# Side-chain swaps in an antibody Fv designed against a viral A-type inclusion protein

The target was the viral A-type inclusion protein from Hymenobacteraceae.

Target sequence (residues named without a prefix): MKNPLLPLLSLVLLGAACAPSPEKKVELLQQEVMALHDSAMANMGTLYSNRKQLTYLRDSVQVQDTLARQSLTTGITHLVKADEEMMQWMRAYRAPEGKPAPEALQYLQQEKEKIAQVQESITQSLRAADSLNTLYSNTPK

Starting Fv (heavy chain H: and light chain L:, each numbered sequentially): VH: QVQLQESGPGLVKPSQTLSLTCSFSGFSLSDDLTGEGWIRQPSGKGLEWLAHIIDDRFKSYNPSLKSRLTISKDTSKNQVSLKITSVTAADTAVYFCAHAKYNHLIFYYWGQGTLVTVSS VL: DIQMTQSTSSLSASVGDRVTITCRASQSINGVLNWYQQKPGKAVKLLIYYADDLQSGVPSRFSGSGSGTDYTLTISSLQQEDFATYFCQQSYSIPLTFGQGTKLEIK

The predicted pose of the binder on its target:
């Protein structure tokens, strides 16, 4: 009568690939979306400052210089549109509360892409404003 | 005319939760994308920004205090609230609420402030 | 975090004087700087936003200027009611930060 004691090596080493839970993935992706929101929001003051500067320049160029006035108006319009796109995103965004994790992840990935496009619109409008400011600002006196 | 009025407990014991409320008149918090914040000032010291809220989706907190702060907005009562947990004497200050537009974080209108003292 | 420095903590002047108060940011804030006035027991009052825009109802003797990291608030002819503490504040990035304040005392 021998030895019943064989501890079975429990091989439930279930490939615990340290992947975060679906709920943790949702949390992390929502943090990424909000980080992009915060970055875009930080530029809103800069959009206003550049709009003010380009308006000043436009009002300072000679009336007959229609190309300068049109270029400055286009730059102002791009700054205003970037601001409006940010507002539209903020109005439309909803936290995906109560949704299953796969649906929440898909929604948040889509919103991440949208806010990234808003940030790109902001960046492009500011680059255009910088170029216009360089072109039409007076040299140091 | 926009007016803001802070309401708070006056005296809070250490380790308790401090609750503050700001009531708005002359302006509706249900207007789209308005922003409100809380700022405090310890006696004889500078101003410290605590938190800002547009709504339940968009809240920002001072990172040095974030784990203890909760900001909320109740548009049906036209009120914004702040809670600070686990208070100490370092939380003794005058607390101000303020109104800003969402896109610039410029505090256009402030309340008169309410003193909160944390003492045993 | 962006540090805001008001190098002068206290300043004495007489009624009628031109007064300047300075504020420096630890990095460029592209003109996204505001000025506030604080009197004891009163609500804080916005004076200037975006470096040089005068808030509605603020007397024209107040003006702001500056860019990049260096900003100033000017009172062109000091009045008795201008006795107060003045704070600059950047709204360029979170966390929002204030200068330490400059207390203006009237001789």

Every structure, gain, loss and neutral effect described here was computed rather than measured.

## H:R57Y and L:Y50L

H:R57 hydrogen-bonded to the backbone of M90, R91 and Y93, while L:Y50 lay against G45 and Y48 and made a backbone hydrogen bond with K52. Once both swaps were made, the predicted grip was looser, and the starting Fv remained the working design. The tyrosine touched only A95 and the leucine only Y48, so lost hydrogen bonds were a likely cause.

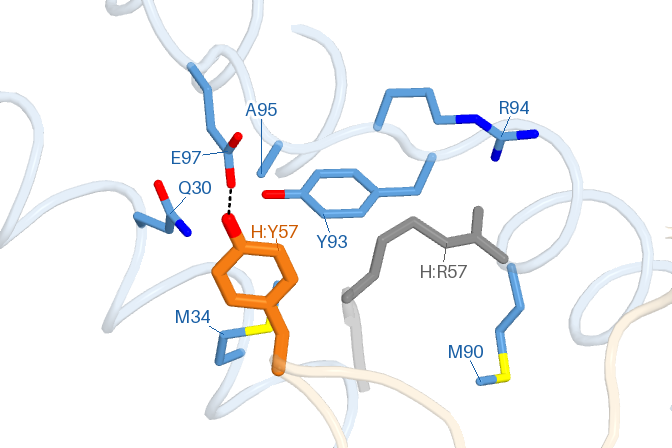
H:R57Y near M90, Y93 and A95, with the old side chain gray, the new one orange and target residues blue. These views use one predicted model apiece and draw its polar contacts as dashes; the text follows the consensus of the predictions, so the two can differ.

## H:L33G, H:I54T and H:R57Y

H:L33 rested on M87, M90 and R91, H:I54 grazed M90, and H:R57 held the neighboring backbone. This variant was predicted to bind far worse than the working design and was dropped. It could not be placed reliably on the target, perhaps because nonpolar contact and hydrogen bonds were removed together around M90.

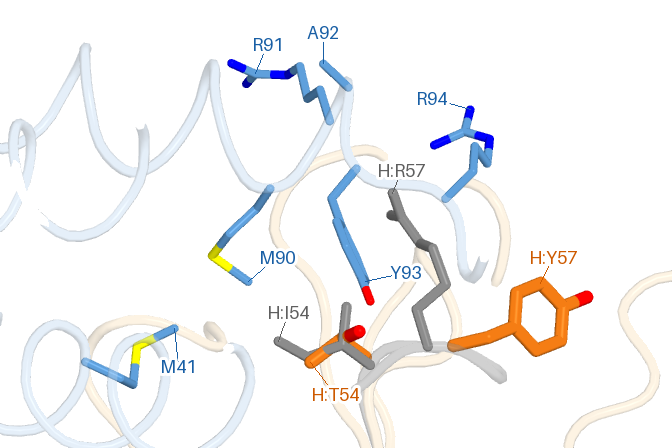
H:R57Y and H:I54T, overlaid on the earlier pose near M90, R91 and Y93.

## H:D55E, H:Y102W and L:Y50M

H:D55 had no stable target contact, H:Y102 touched only M87, and L:Y50 met G45, Y48 and K52. The variant's computed affinity was higher, and it became the working design. H:W102 spread across M44, D83, M86, M87 and M90, while L:M50 kept the old contacts and added S49. The larger indole plausibly covered this methionine-rich surface better, although no swap was tested alone.

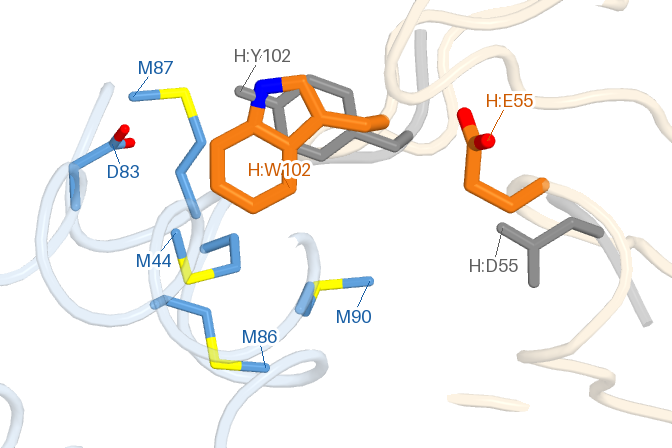
H:Y102W and H:D55E, shown with M44, D83, M86, M87 and M90.

## H:L33V, H:F58V and L:D52Y

H:L33 touched M87 and R91, H:F58 sat among M34, H37, W89, M90 and Y93, and L:D52 formed a salt bridge with K52. With these swaps, the modelled grip was far looser, and none was kept. H:V33 only brushed R91, H:V58 retained just H37 and M90, and L:Y52 made no lasting contact. Valine was probably too short at both sites, compounding the loss of the salt bridge.

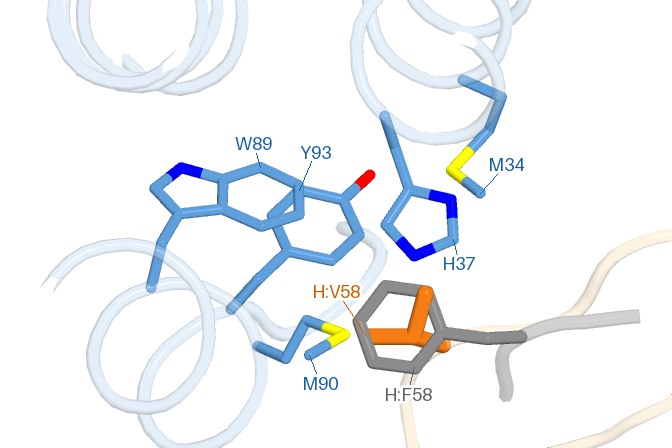
H:F58V among M34, H37, W89, M90 and Y93.

## H:D31T and H:I106F

Neither H:D31 nor H:I106 touched the target consistently. The variant was predicted to bind better, and both swaps entered the working design. The new residues made no steady contact either, so the contacts did not explain the gain.

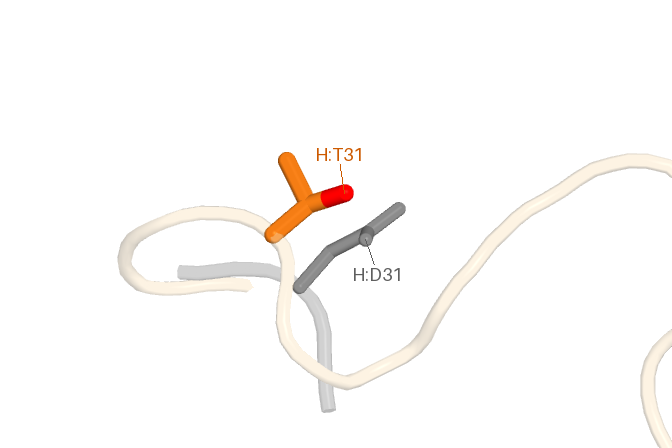
H:D31T, with no target residue close enough to be drawn.

## H:I54P, H:L105K and L:Y49V

H:I54 lay on M90, H:L105 covered M44 and G45, and the framework residue L:Y49 skimmed Y48. Predicted affinity fell far below that of the working design, which was retained. No dependable binding pose emerged. Lysine may have brought an unpaired charge to a nonpolar patch, and proline may have distorted its loop.

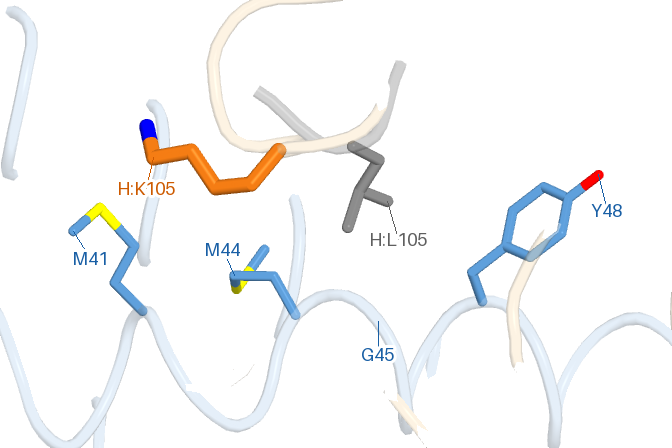
H:L105K beside M41, M44, G45 and Y48.

## H:W102Y and L:M50Y

These swaps restored two starting tyrosines. H:W102 by now contacted M41, M44, D83, M86, M87 and M90, and L:M50 met G45, Y48 and K52. Once both were reverted, the binder was expected to grip more loosely, so the working design stood. H:Y102 reached only M87 and M90, whereas L:Y50 matched the methionine's contacts. This suggested, without isolating it, that the smaller ring at H:102 was costly.

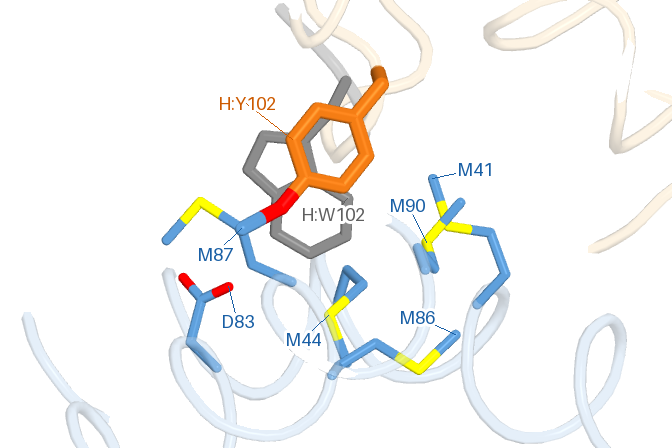
H:W102Y against M41, M44, D83, M86, M87 and M90.

## H:R57T, L:D52R and L:D53L

H:R57 bonded to the target backbone, both aspartates formed salt bridges with K52, and L:D53 also hydrogen-bonded to Y48. The variant was computed to bind far worse and was set aside. Its position on the target was uncertain. The swaps probably removed polar anchors at both ends of the site, and L:R52 may have repelled K52.

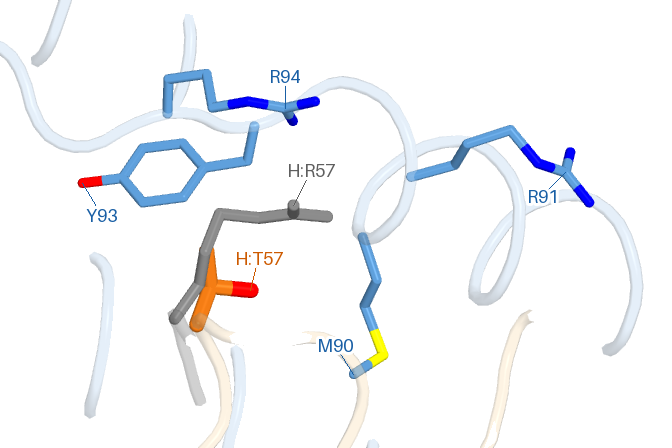
H:R57T, overlaid on the earlier pose near M90, R91, Y93 and R94.

## H:W102F, H:L105Y and L:Y92F

H:W102 spanned the methionine patch, H:L105 touched M44 and G45, and L:Y92 grazed A42 and T46. The modelled affinity was lower, leaving the working design unchanged. H:F102 lost M44, D83 and M86, H:Y105 shifted to M41, and L:F92 remained peripheral. Reduced coverage of the patch was again a plausible cause.

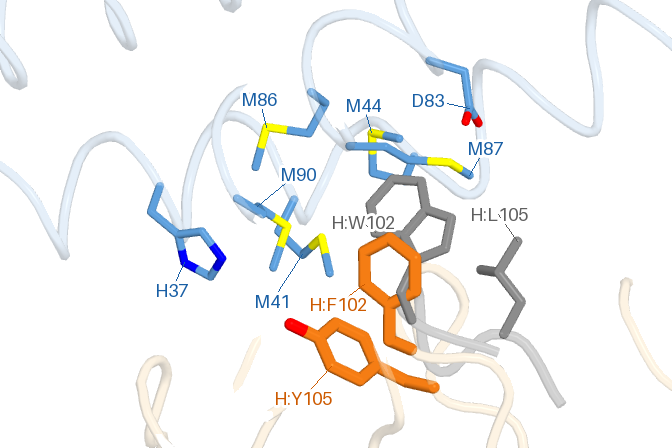
H:W102F and H:L105Y near M41, M44, M86, M87 and M90.

## H:L33Y and L:V32L

H:L33 lay against M87 and R91, and L:V32 against G45. With both enlarged, the predicted grip loosened, and neither swap was kept. H:Y33 added M90 and L:L32 still touched G45, so the contacts offered no clear explanation.

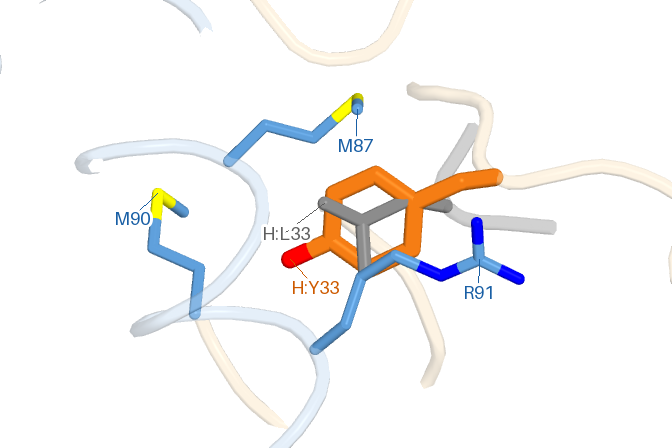
H:L33Y beside M87, M90 and R91.

## H:L29E, H:H104Q and H:L105F

H:L29 and H:H104 had no persistent contact in the working design, while H:L105 rested on M44 and G45. The variant was expected to bind better, and all three swaps were carried forward. H:Q104 settled against Y48 and H:F105 against M41, while H:E29 stayed out of contact. R91 lost its salt bridge with H:D32 but gained a backbone hydrogen bond with H:T31. An aromatic ring suits methionine, and the rearranged packing may have helped, but the credit could not be divided.

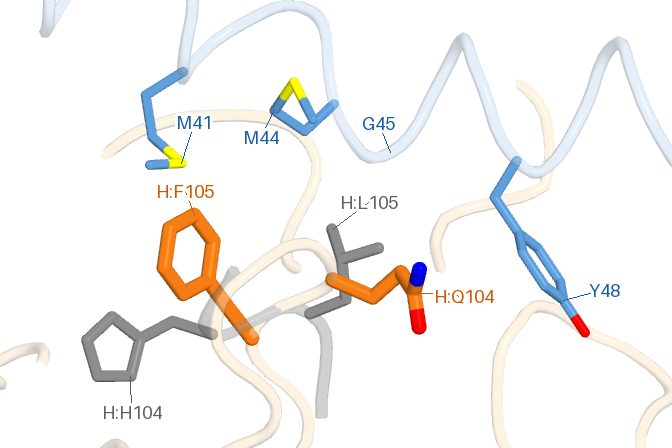
H:L105F and H:H104Q with M41, M44, G45 and Y48.

## H:S30P, H:R57N and L:D53S

H:S30 had no regular partner, H:R57 held the backbone of M90, R91 and Y93, and L:D53 linked Y48 and K52. Computed affinity was lower than for the working design, and the variant was discarded. H:P30 remained uninvolved, H:N57 only skimmed Y93, R94 and A95, and L:S53 made just a hydrogen bond to K52. The shorter, neutral side chains apparently could not replace the charged ones.

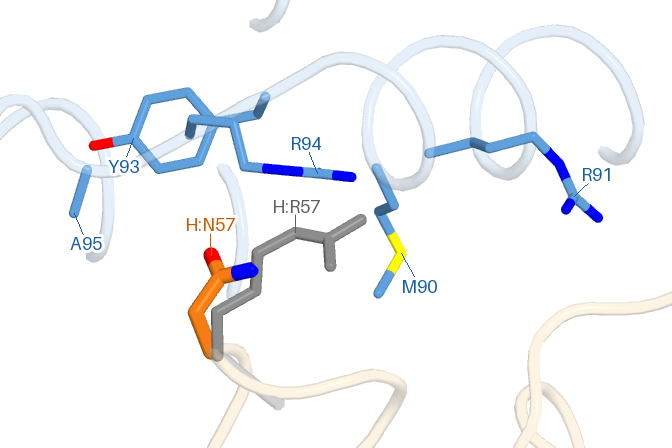
H:R57N near M90, R91, Y93, R94 and A95.

## H:S30G and L:N30D

H:S30 lacked a stable contact, and L:N30 made a backbone hydrogen bond with S49. After these swaps, the binder was predicted to grip about as tightly as the working design, which stayed in place. H:G30 gained no partner, while L:D30 kept the S49 bond and added one to T46. The cost of removing water from a carboxylate may have offset the new bond.

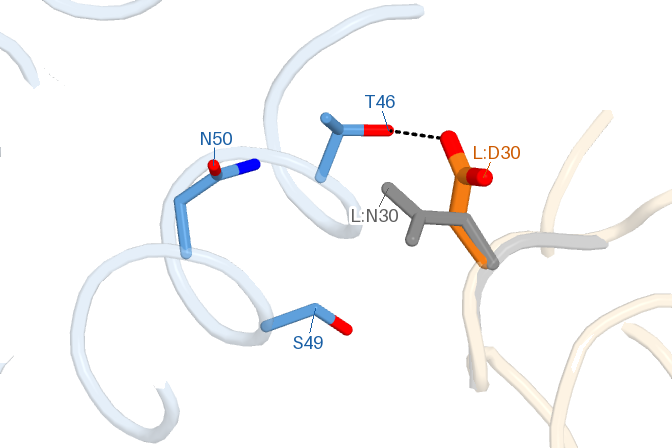
L:N30D beside T46, S49 and N50.

## H:L33Q, H:R57Y and L:G31Y

H:L33 covered M87, M90 and R91, H:R57 bonded to the adjacent backbone, and L:G31 brushed S49. The variant bound far worse in the predictions and was not adopted. H:Q33 scarcely reached R91, and H:Y57 leaned on Y93 without the backbone bonds. L:Y31 gained contacts with K52 and Q53, and H:E55 paired with R91, but these additions seemingly could not compensate.

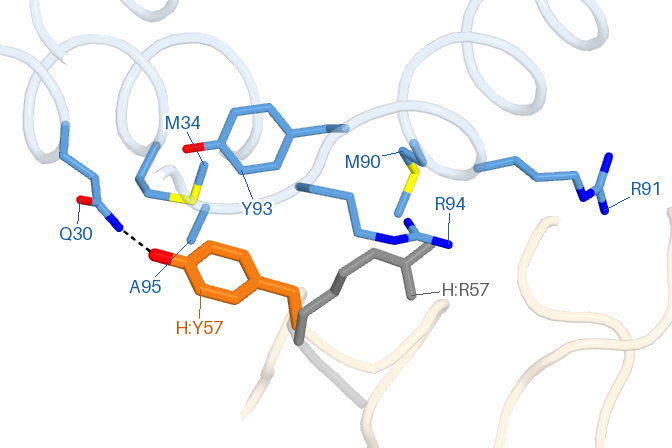
H:R57Y near M90, R91, Y93 and R94.

## H:R57K, L:N30I and L:Y92L

Besides bonding to the backbone, H:R57 lay against the like-charged R94. L:N30 bonded to S49, and L:Y92 lightly touched A42 and T46. Predicted affinity was about the same, and the working design was kept. H:K57 preserved the bonds to M90, R91 and Y93 without touching R94. L:I30 retained the S49 backbone bond and met T46, while L:L92 stayed marginal. A long, positively charged hydrogen-bond donor therefore seemed sufficient at H:57.

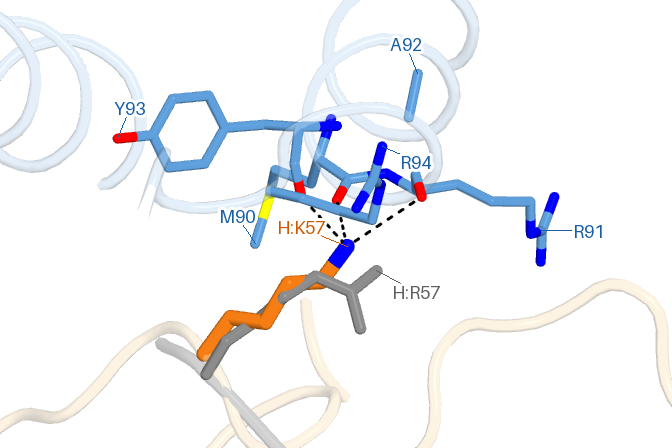
H:R57K with M90, R91, Y93 and R94.

## H:F58H and L:D53I

H:F58 occupied the pocket formed by M34, H37, W89, M90 and Y93, and L:D53 bonded to Y48 and K52. Once both were replaced, the computed grip was far looser, and the swaps were rejected. H:H58 gained a hydrogen bond to the M90 backbone but lost M34, H37 and W89. L:I53 still touched Y48 and K52 but made no polar bonds. Each site had probably received unsuitable chemistry: a polar ring in a largely nonpolar pocket, and a hydrocarbon beside a charge.

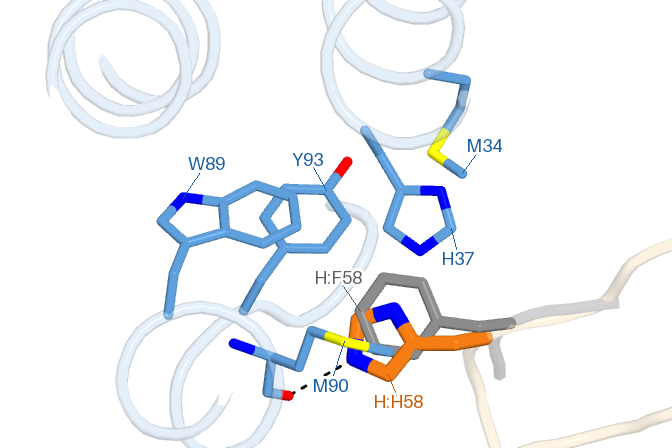
H:F58H among M34, H37, W89, M90 and Y93.

## H:G35L, H:Y108D and L:M50Y

H:G35 and H:Y108 made no sustained target contact, while L:M50 met G45, Y48 and K52. The variant was modelled to bind worse than the working design and was dropped. Contacts at all three positions were unchanged and did not account for the loss, which may have arisen within the antibody itself.

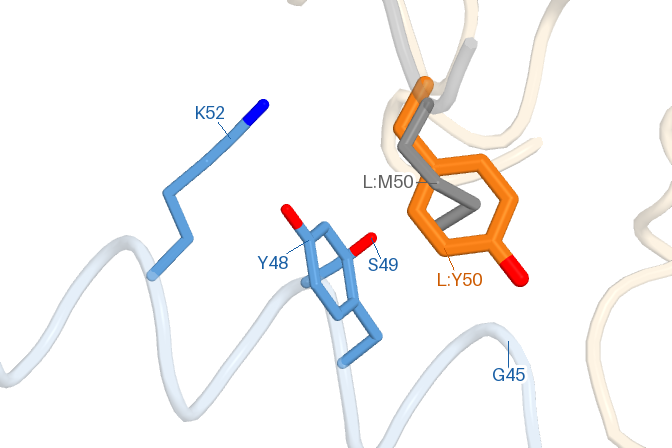
L:M50Y beside G45, Y48, S49 and K52.

## The resulting design and the target's preferences

The best design carried H:L29E, H:D31T, H:D55E, H:Y102W, H:H104Q, H:L105F, H:I106F and L:Y50M, and was predicted to bind far better than the starting Fv.

Final sequence: VH: QVQLQESGPGLVKPSQTLSLTCSFSGFSESTDLTGEGWIRQPSGKGLEWLAHIIEDRFKSYNPSLKSRLTISKDTSKNQVSLKITSVTAADTAVYFCAHAKWNQFFFYYWGQGTLVTVSS VL: DIQMTQSTSSLSASVGDRVTITCRASQSINGVLNWYQQKPGKAVKLLIYMADDLQSGVPSRFSGSGSGTDYTLTISSLQQEDFATYFCQQSYSIPLTFGQGTKLEIK

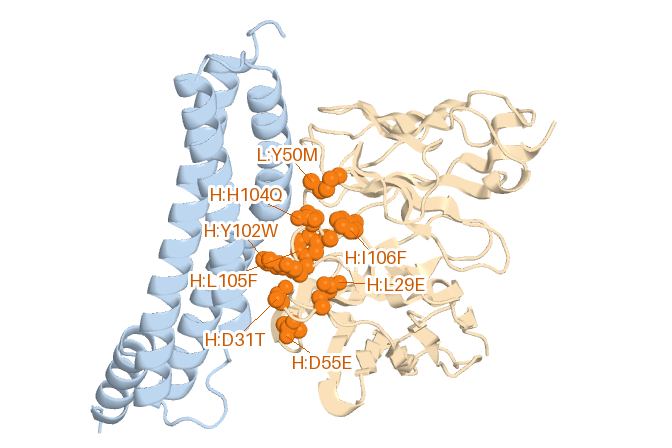
The whole final complex, with the target pale blue, the binder pale orange and side chains that differ from the start as orange spheres.

Because swaps always came in groups, the preferences at single positions were inferences. Over the target's methionine-rich helices, the predictions favored broad nonpolar coverage: tryptophan at H:102 across M41, M44, M86, M87 and M90, phenylalanine at H:58 in the pocket by W89, and leucine at H:33. H:I54, H:F105, H:Q104 and L:M50 extended this packing over M90, M41, Y48 and G45.

At the edges, the predictions favored polar anchors: arginine or lysine at H:57 for the backbone of M90, R91 and Y93, where a helix ended, and aspartates at L:52 and L:53 for K52. They argued against smaller rings at H:102, small or polar residues at H:58, neutral residues at H:57, replacing H:L33, placing a charge at H:105, and removing the acids beside K52. New contacts elsewhere did not rescue predicted binding when these central interactions were lost.